# Editing a minibinder against a SnoaL-like domain protein

The starting design is a 90-residue minibinder, modelled with its strands and nearby loops lying against a largely helical surface of its target, a SnoaL-like domain-containing protein from Actinomycetes.

Target sequence: MSSTPDQATIELSENWVKALANIDLFLEICVEDCPVWHSADDKWVSVSEAVAAVYERAGDGPVPDFRPEGITFTEKGFFNEASVELEMGGEQVKLHLVQIVEARDGKAVSVREYIGPEMGIQP

Starting design: SPREHHITVIVVDDDGNVITVTAVLVEGKKGHKFEKIGKYIIIVRIDPEDPKVLRIIVIREKDNKSHVFIFKDVLKADNITITVIVSDDQ

A model of the two together, with the target as the first chain:
Amino acid sequence: MSSTPDQATIELSENWVKALANIDLFLEICVEDCPVWHSADDKWVSVSEAVAAVYERAGDGPVPDFRPEGITFTEKGFFNEASVELEMGGEQVKLHLVQIVEARDGKAVSVREYIGPEMGIQP
Amino acid sequence: SPREHHITVIVVDDDGNVITVTAVLVEGKKGHKFEKIGKYIIIVRIDPEDPKVLRIIVIREKDNKSHVFIFKDVLKADNITITVIVSDDQ
Repeated sequence: MSSTPDQATIELSENWVKALANIDLFLEICVEDCPVWHSADDKWVSVSEAVAAVYERAGDGPVPDFRPEGITFTEKGFFNEASVELEMGGEQVKLHLVQIVEARDGKAVSVREYIGPEMGIQP
Repeated sequence: SPREHHITVIVVDDDGNVITVTAVLVEGKKGHKFEKIGKYIIIVRIDPEDPKVLRIIVIREKDNKSHVFIFKDVLKADNITITVIVSDDQ
């Protein structure tokens, strides 16, 4: 059953897409201490910690630029699909992610992020 | 060679702590300074969409409160000193 999002949630989703290219914006469009879960390590952190971790991992290099792939609205907010290409172990790897965002009053109040690499698995 | 900006950021808080971070940012390159010092995480970068804009992010580790400071037209000099004030209520 599809949801009909309110205007504040639509606006949040548009700003979410912008934040994929400028991660500082997550600090503005999420509530303070917004909980963020990552499938990669199965841990909850605050949005501030998540943003800081991106900068820390990037070191002297550029912050990764996530490519938006689409928004699907839900009763509680939206899903954002995205991808990013990273160098891991000397190899270029494309990662696909889904961020499950719960929205309240135009801000994200909870995020769960599932991320995985492309895999060539034959059926 | 690309122009370098040597940036000194001084962070002053409500408790009277004074923390100094230095960064070297290269014009035309996407990069940043990341520093954990005292109670804070401090990030200094050139805006990814406007190379004349400097962004400073201060995150207090105790409670994850964050402050984003945006400075336009400050990247005109080789050596730049900026003081930012962080408050628990702001």

Binder residues H32, F34, I43 and R45 gather around target Y55, while binder R45 and R55 form salt bridges with target D24. On the binder's sixth strand, N64 meets target S46, S48 and E49. All structures and binding effects described here are computed, not measured.

## F to I at position 34 and I to T at position 43

The first variant combines F to I at position 34 with I to T at position 43, and is predicted to hurt binding. In the parent, meaning the best design so far, both strand residues touch target Y55, and F34 also covers target A52 and E56. The variant has no reliable pose, possibly because the smaller side chains offer too little nonpolar surface.

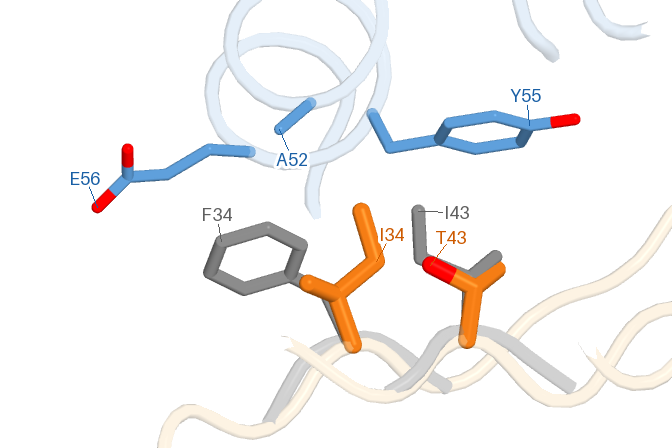
Edits at positions 34 and 43 are overlaid on the parent's pose, with old side chains gray, new ones orange, and target A52, Y55 and E56 blue. In every panel, a dashed line is a polar contact in that particular model; the discussion ignores those that don't recur across predictions.

## F to I at position 34 and S to I at position 66

Should the binder carry F to I at position 34 and S to I at position 66, its predicted affinity falls. Binder S66 rests against target L27, a plausible partner for isoleucine, yet the variant cannot be placed with confidence. Loss of the F34 ring is again a suspect, though it is not tested alone.

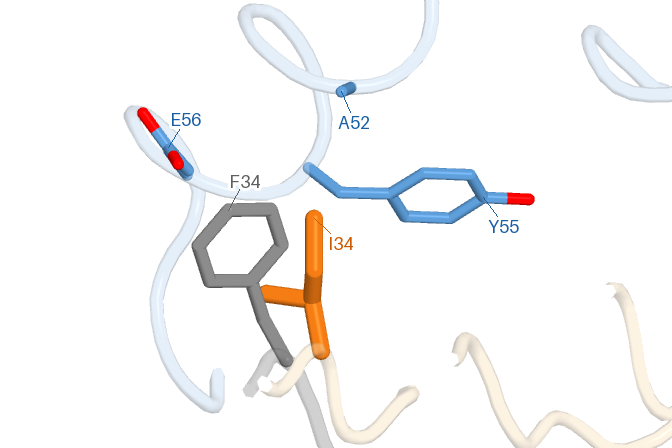
F to I at position 34 is shown with target A52, Y55 and E56.

## H to L at position 32 and I to F at position 57

Under H to L at position 32 and I to F at position 57, computed affinity goes down. The parent's loop residue H32 hydrogen-bonds to the backbone of target Y55 and G59, which a leucine side chain cannot do. Phenylalanine may also crowd target D24, where binder I57 sits. No dependable pose emerges to separate these explanations.

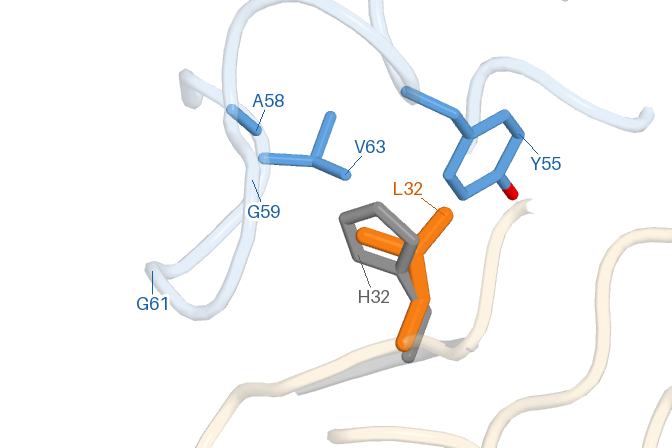
H to L at position 32 is overlaid on the parent's pose near target Y55, A58, G59, G61 and V63.

## N to S at position 64 and K to Y at position 65

The variant with N to S at position 64 and K to Y at position 65 is predicted to bind about as well as the parent. Serine keeps a hydrogen bond to target S46 and trades contacts with S48 and E49 for a bond to D33. Position 65 only grazes target E32 either way. Binder H32 and R45 gain hydrogen bonds, so gains and losses may cancel. Neither edit is kept.

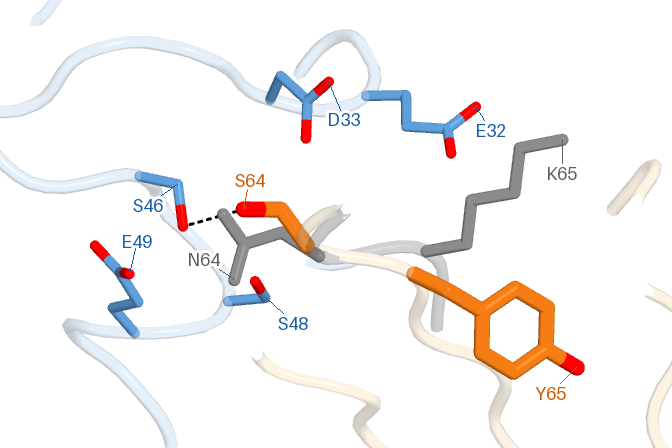
Edits at positions 64 and 65 are shown with target E32, D33, S46, S48 and E49.

## R to Y at position 45 and R to K at position 55

Were the binder to take on R to Y at position 45 and R to K at position 55, the expected result would be a loss of binding. Both arginines pair with target D24 from neighboring strands. Tyrosine removes a charge and lysine has less reach, which may explain why the variant's placement is uncertain.

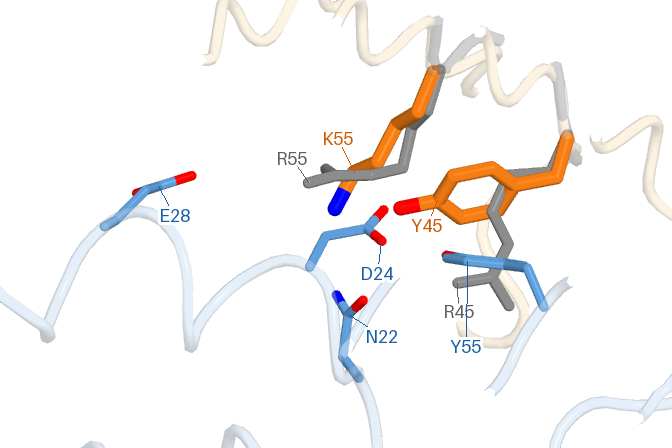
Edits at positions 45 and 55 are overlaid on the parent's pose near target N22, D24, E28 and Y55.

## G to Q at position 31 and R to L at position 55

If G to Q at position 31 and R to L at position 55 are built in, the binder is a looser predicted partner, with no trustworthy pose. Leucine cannot maintain the salt bridge to target D24. Binder G31 only brushes target D60 and G61, but its flexibility could matter to the loop.

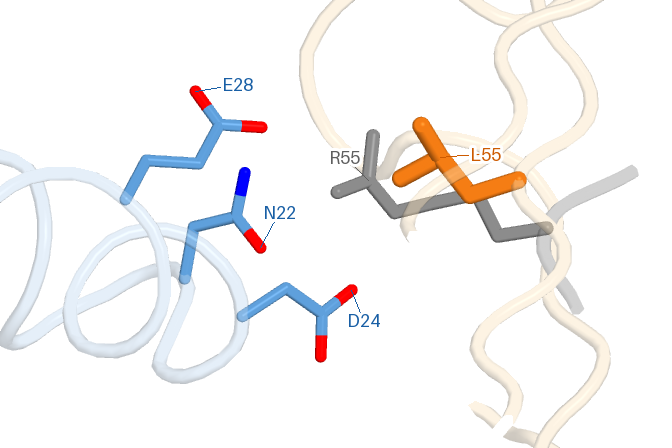
R to L at position 55 is shown with target N22, D24 and E28.

## H to W at position 32 and N to Y at position 64

Next come H to W at position 32 and N to Y at position 64, which together are predicted to hurt binding. The parent's compact side chains hydrogen-bond to the target's backbone and to its S46, respectively. Larger rings may not fit these sites, although no reliable pose confirms this.

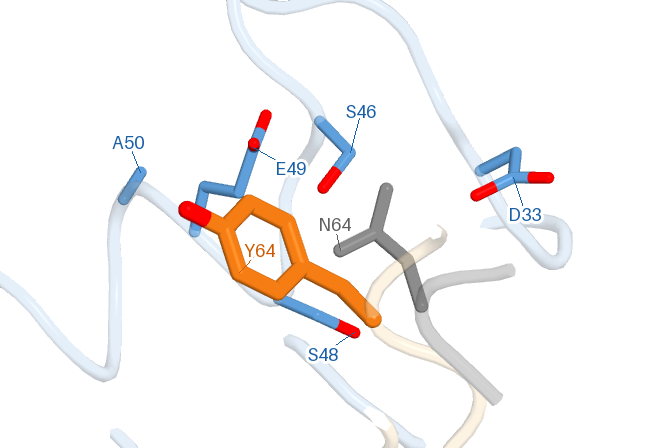
N to Y at position 64 is overlaid on the parent's pose near target D33, S46, S48, E49 and A50.

## V to K at position 12 and N to G at position 64

Should the binder carry V to K at position 12 and N to G at position 64, its predicted affinity holds roughly steady. Position 12 has no stable target contact. Glycine retains the backbone hydrogen bond to target S48, suggesting that the asparagine side chain is dispensable in this setting. The parent stays unchanged.

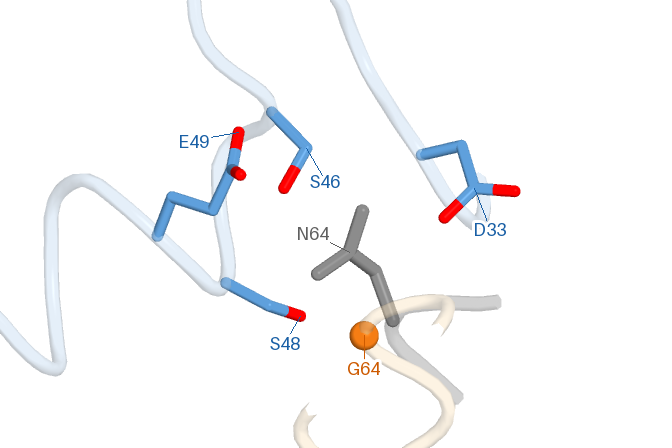
N to G at position 64 is shown with target D33, S46, S48 and E49.

## H to Q at position 32 and R to F at position 45

Under H to Q at position 32 and R to F at position 45, modelled affinity goes down and the pose becomes uncertain. Both original residues lie against target Y55 and hydrogen-bond to it. Phenylalanine can supply neither that bond nor the salt bridge to target D24, and glutamine may pack less well than histidine's ring.

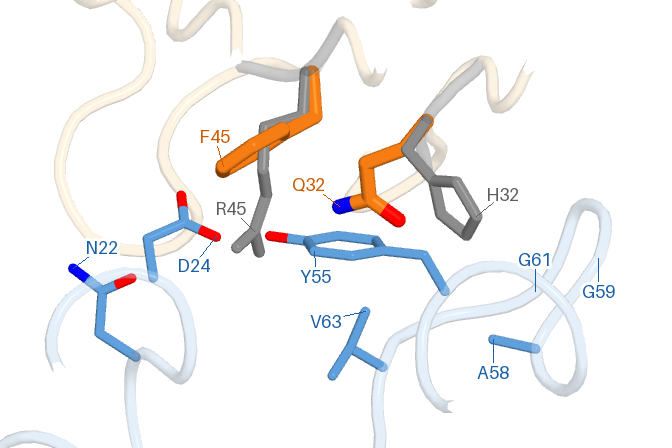
Edits at positions 32 and 45 are overlaid on the parent's pose near target residues including D24, Y55 and G59.

## I to M at position 43, P to D at position 51 and E to K at position 61

The variant with I to M at position 43, P to D at position 51 and E to K at position 61 is a stronger predicted binder than the parent. Methionine keeps the contact with target Y55 and also reaches A52. Binder H32 adds contacts with target G61 and V63, and R45 bonds to target N22, while N64 loses its packing against target S48.

Positions 51 and 61 make no lasting target contact, so a better fit by the flexible methionine is a plausible but unproven cause. All three edits carry forward.

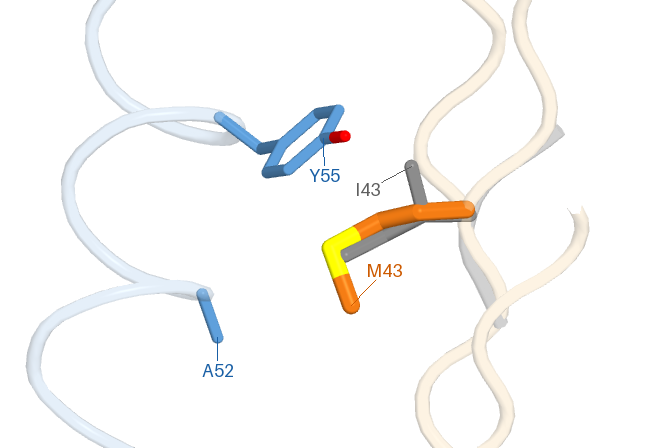
I to M at position 43 is shown with target A52 and Y55.

## M to I at position 43 and N to G at position 64

Were the new parent to take on M to I at position 43 and N to G at position 64, predicted binding would weaken. Position 43 loses target A52, glycine keeps only its backbone bond to target S48, and contacts with target N22, L27 and V63 lapse elsewhere. Since glycine is tolerated in an earlier variant, the loss of methionine is the likelier cause.

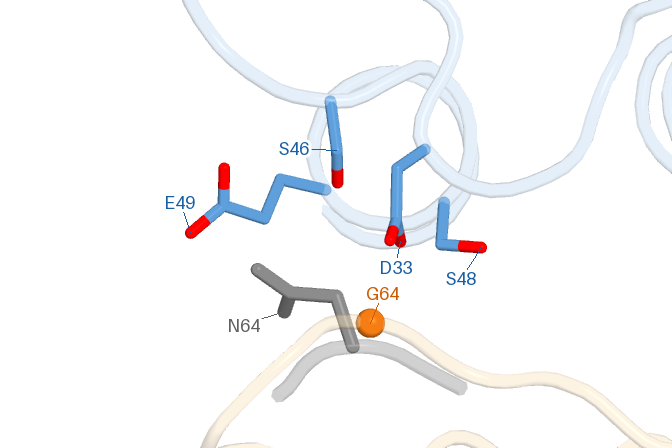
N to G at position 64 is shown beside target D33, S46, S48 and E49.

## N to F at position 64 and K to R at position 65

If N to F at position 64 and K to R at position 65 are introduced, the binder is a far looser predicted partner and lacks a credible pose. In this parent, N64 hydrogen-bonds to target E49, whereas K65 hardly reaches target E32. As with tyrosine, a bulky ring at position 64 may suit this polar patch poorly.

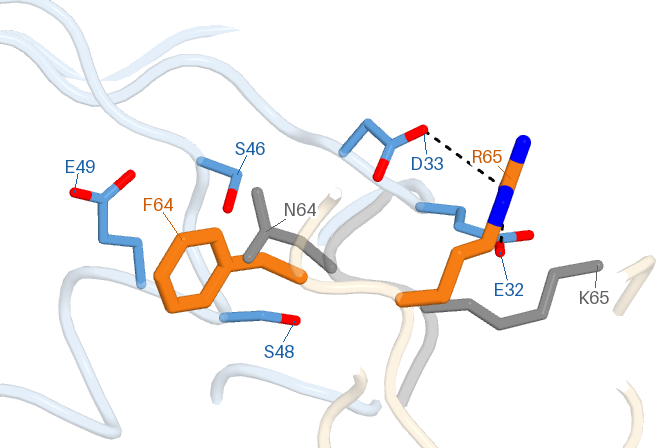
Edits at positions 64 and 65 are shown beside target E32, D33, S46, S48 and E49.

## H to N at position 32 and D to E at position 47

The next pair, H to N at position 32 and D to E at position 47, is predicted to hurt binding greatly, leaving the pose unresolved. Binder H32 bonds to the target backbone while nestling against Y55, A58 and V63, and the smaller asparagine may be unable to do both. Binder D47 only skims target N22, though an effect on its loop is possible.

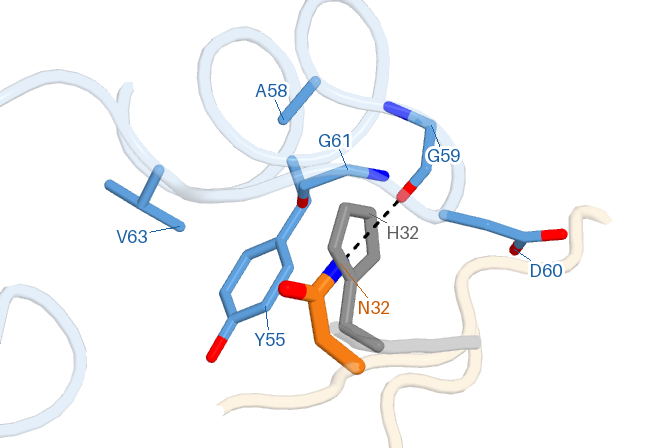
H to N at position 32 is shown with target Y55, A58, G59, D60, G61 and V63.

## F to R at position 34, R to S at position 45 and N to R at position 64

Should the binder carry F to R at position 34, R to S at position 45 and N to R at position 64, its computed affinity falls sharply. The edits remove the ring covering target A52 and Y55, the charge paired with target D24 and the small amide beside target E49. Any of these could explain the absence of a reliable pose.

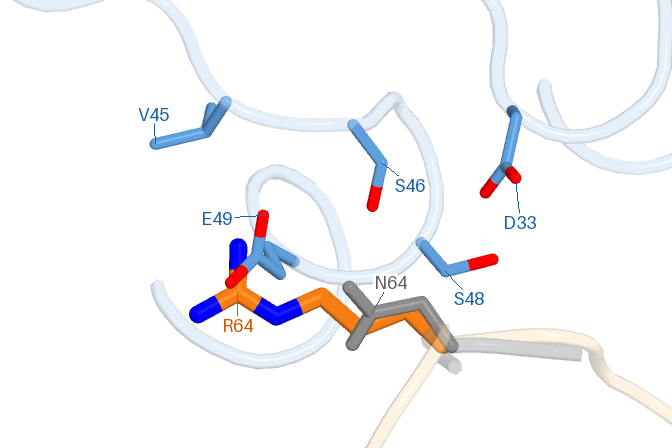
N to R at position 64 is overlaid on the parent's pose near target D33, V45, S46, S48 and E49.

## V to K at position 12 and E to Q at position 49

Under V to K at position 12 and E to Q at position 49, predicted affinity goes up by a large margin. The contacts do not explain this: position 12 still has no stable target partner, and binder loop position 49 only grazes target A21 before and after. Both edits shift the binder's charge in the positive direction, which might suit this acidic target. Both carry forward.

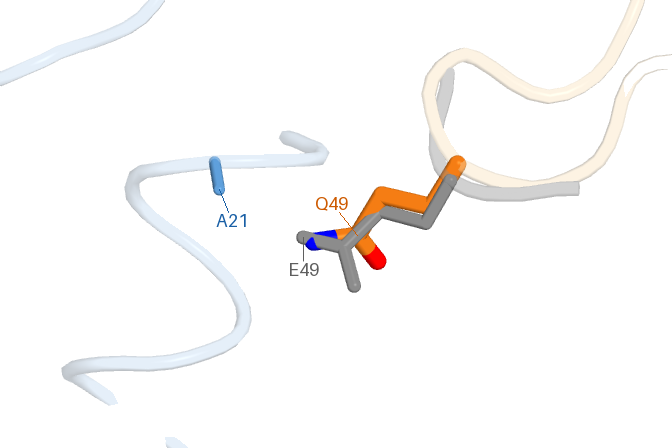
E to Q at binder position 49 is shown with target A21.

## I to L at position 41, M to F at position 43 and I to M at position 57

The variant with I to L at position 41, M to F at position 43 and I to M at position 57 is a far weaker predicted binder than the parent. The replaced strand residues together contact target D24, L27, A52 and Y55. All remain nonpolar, yet no convincing pose results, suggesting that side-chain shape matters here.

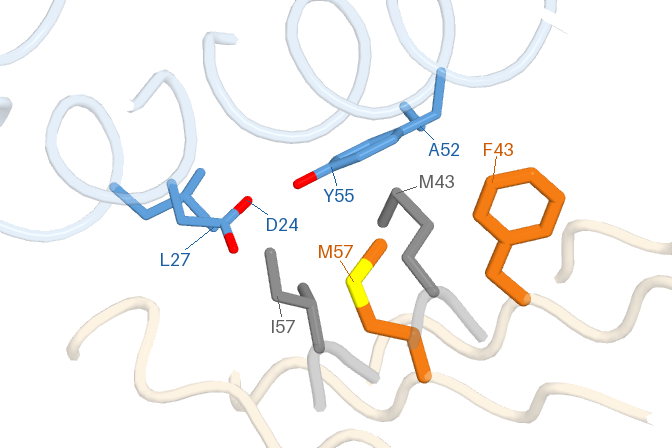
Edits at positions 43 and 57 are shown with target D24, L27, A52 and Y55.

## I to V at position 42 and H to F at position 67

Were the binder to take on I to V at position 42 and H to F at position 67, the expected result would be improved binding. Neither strand position touches the target consistently, but neighboring S66 regains contact with target L27. The effect may be indirect, through a small adjustment of the strands. Both edits are kept.

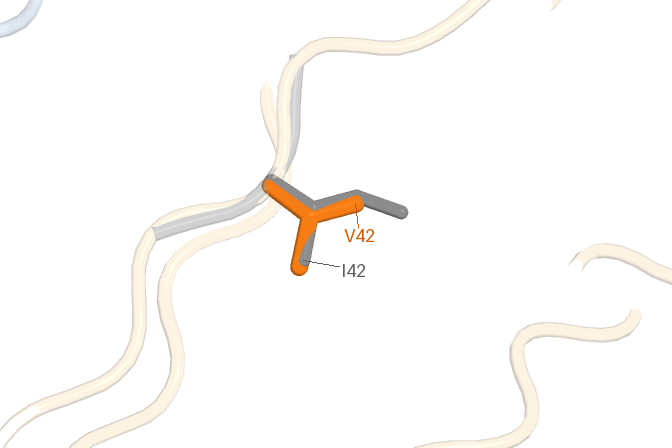
I to V at position 42 is shown, with no target residue near enough to draw.

## The final design and what the target favors

This last variant is the best overall and is predicted to bind far better than the starting design. Its new residues are K12, V42, M43, Q49, D51, K61 and F67.

Final design: SPREHHITVIVKDDDGNVITVTAVLVEGKKGHKFEKIGKYIVMVRIDPQDDKVLRIIVIRKKDNKSFVFIFKDVLKADNITITVIVSDDQ

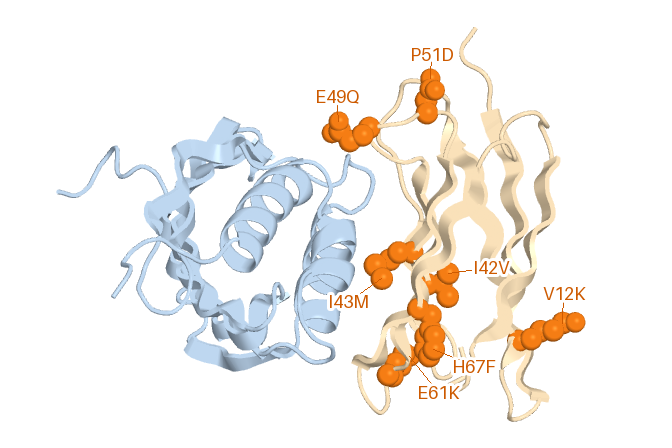
The final complex shows the target in pale blue, the binder in pale orange and side chains that differ from the start as orange spheres.

The predictions favor a binder that surrounds target Y55 and A52, with histidine at position 32 for packing and hydrogen bonds to the target backbone, an aromatic ring at 34 and a flexible methionine at 43. They favor arginines at 45 and 55 to pair with target D24, and isoleucine at 57 against target D24 and L27. Position 64 appears to need a small residue such as asparagine, whose backbone bonds to target S48. Less negative charge outside the interface may also help.

The predictions argue against bulky residues at 64, replacing H32, F34 or either arginine, and reshaping several nonpolar contacts at once. Because every variant combines edits, these preferences for individual positions remain inferences.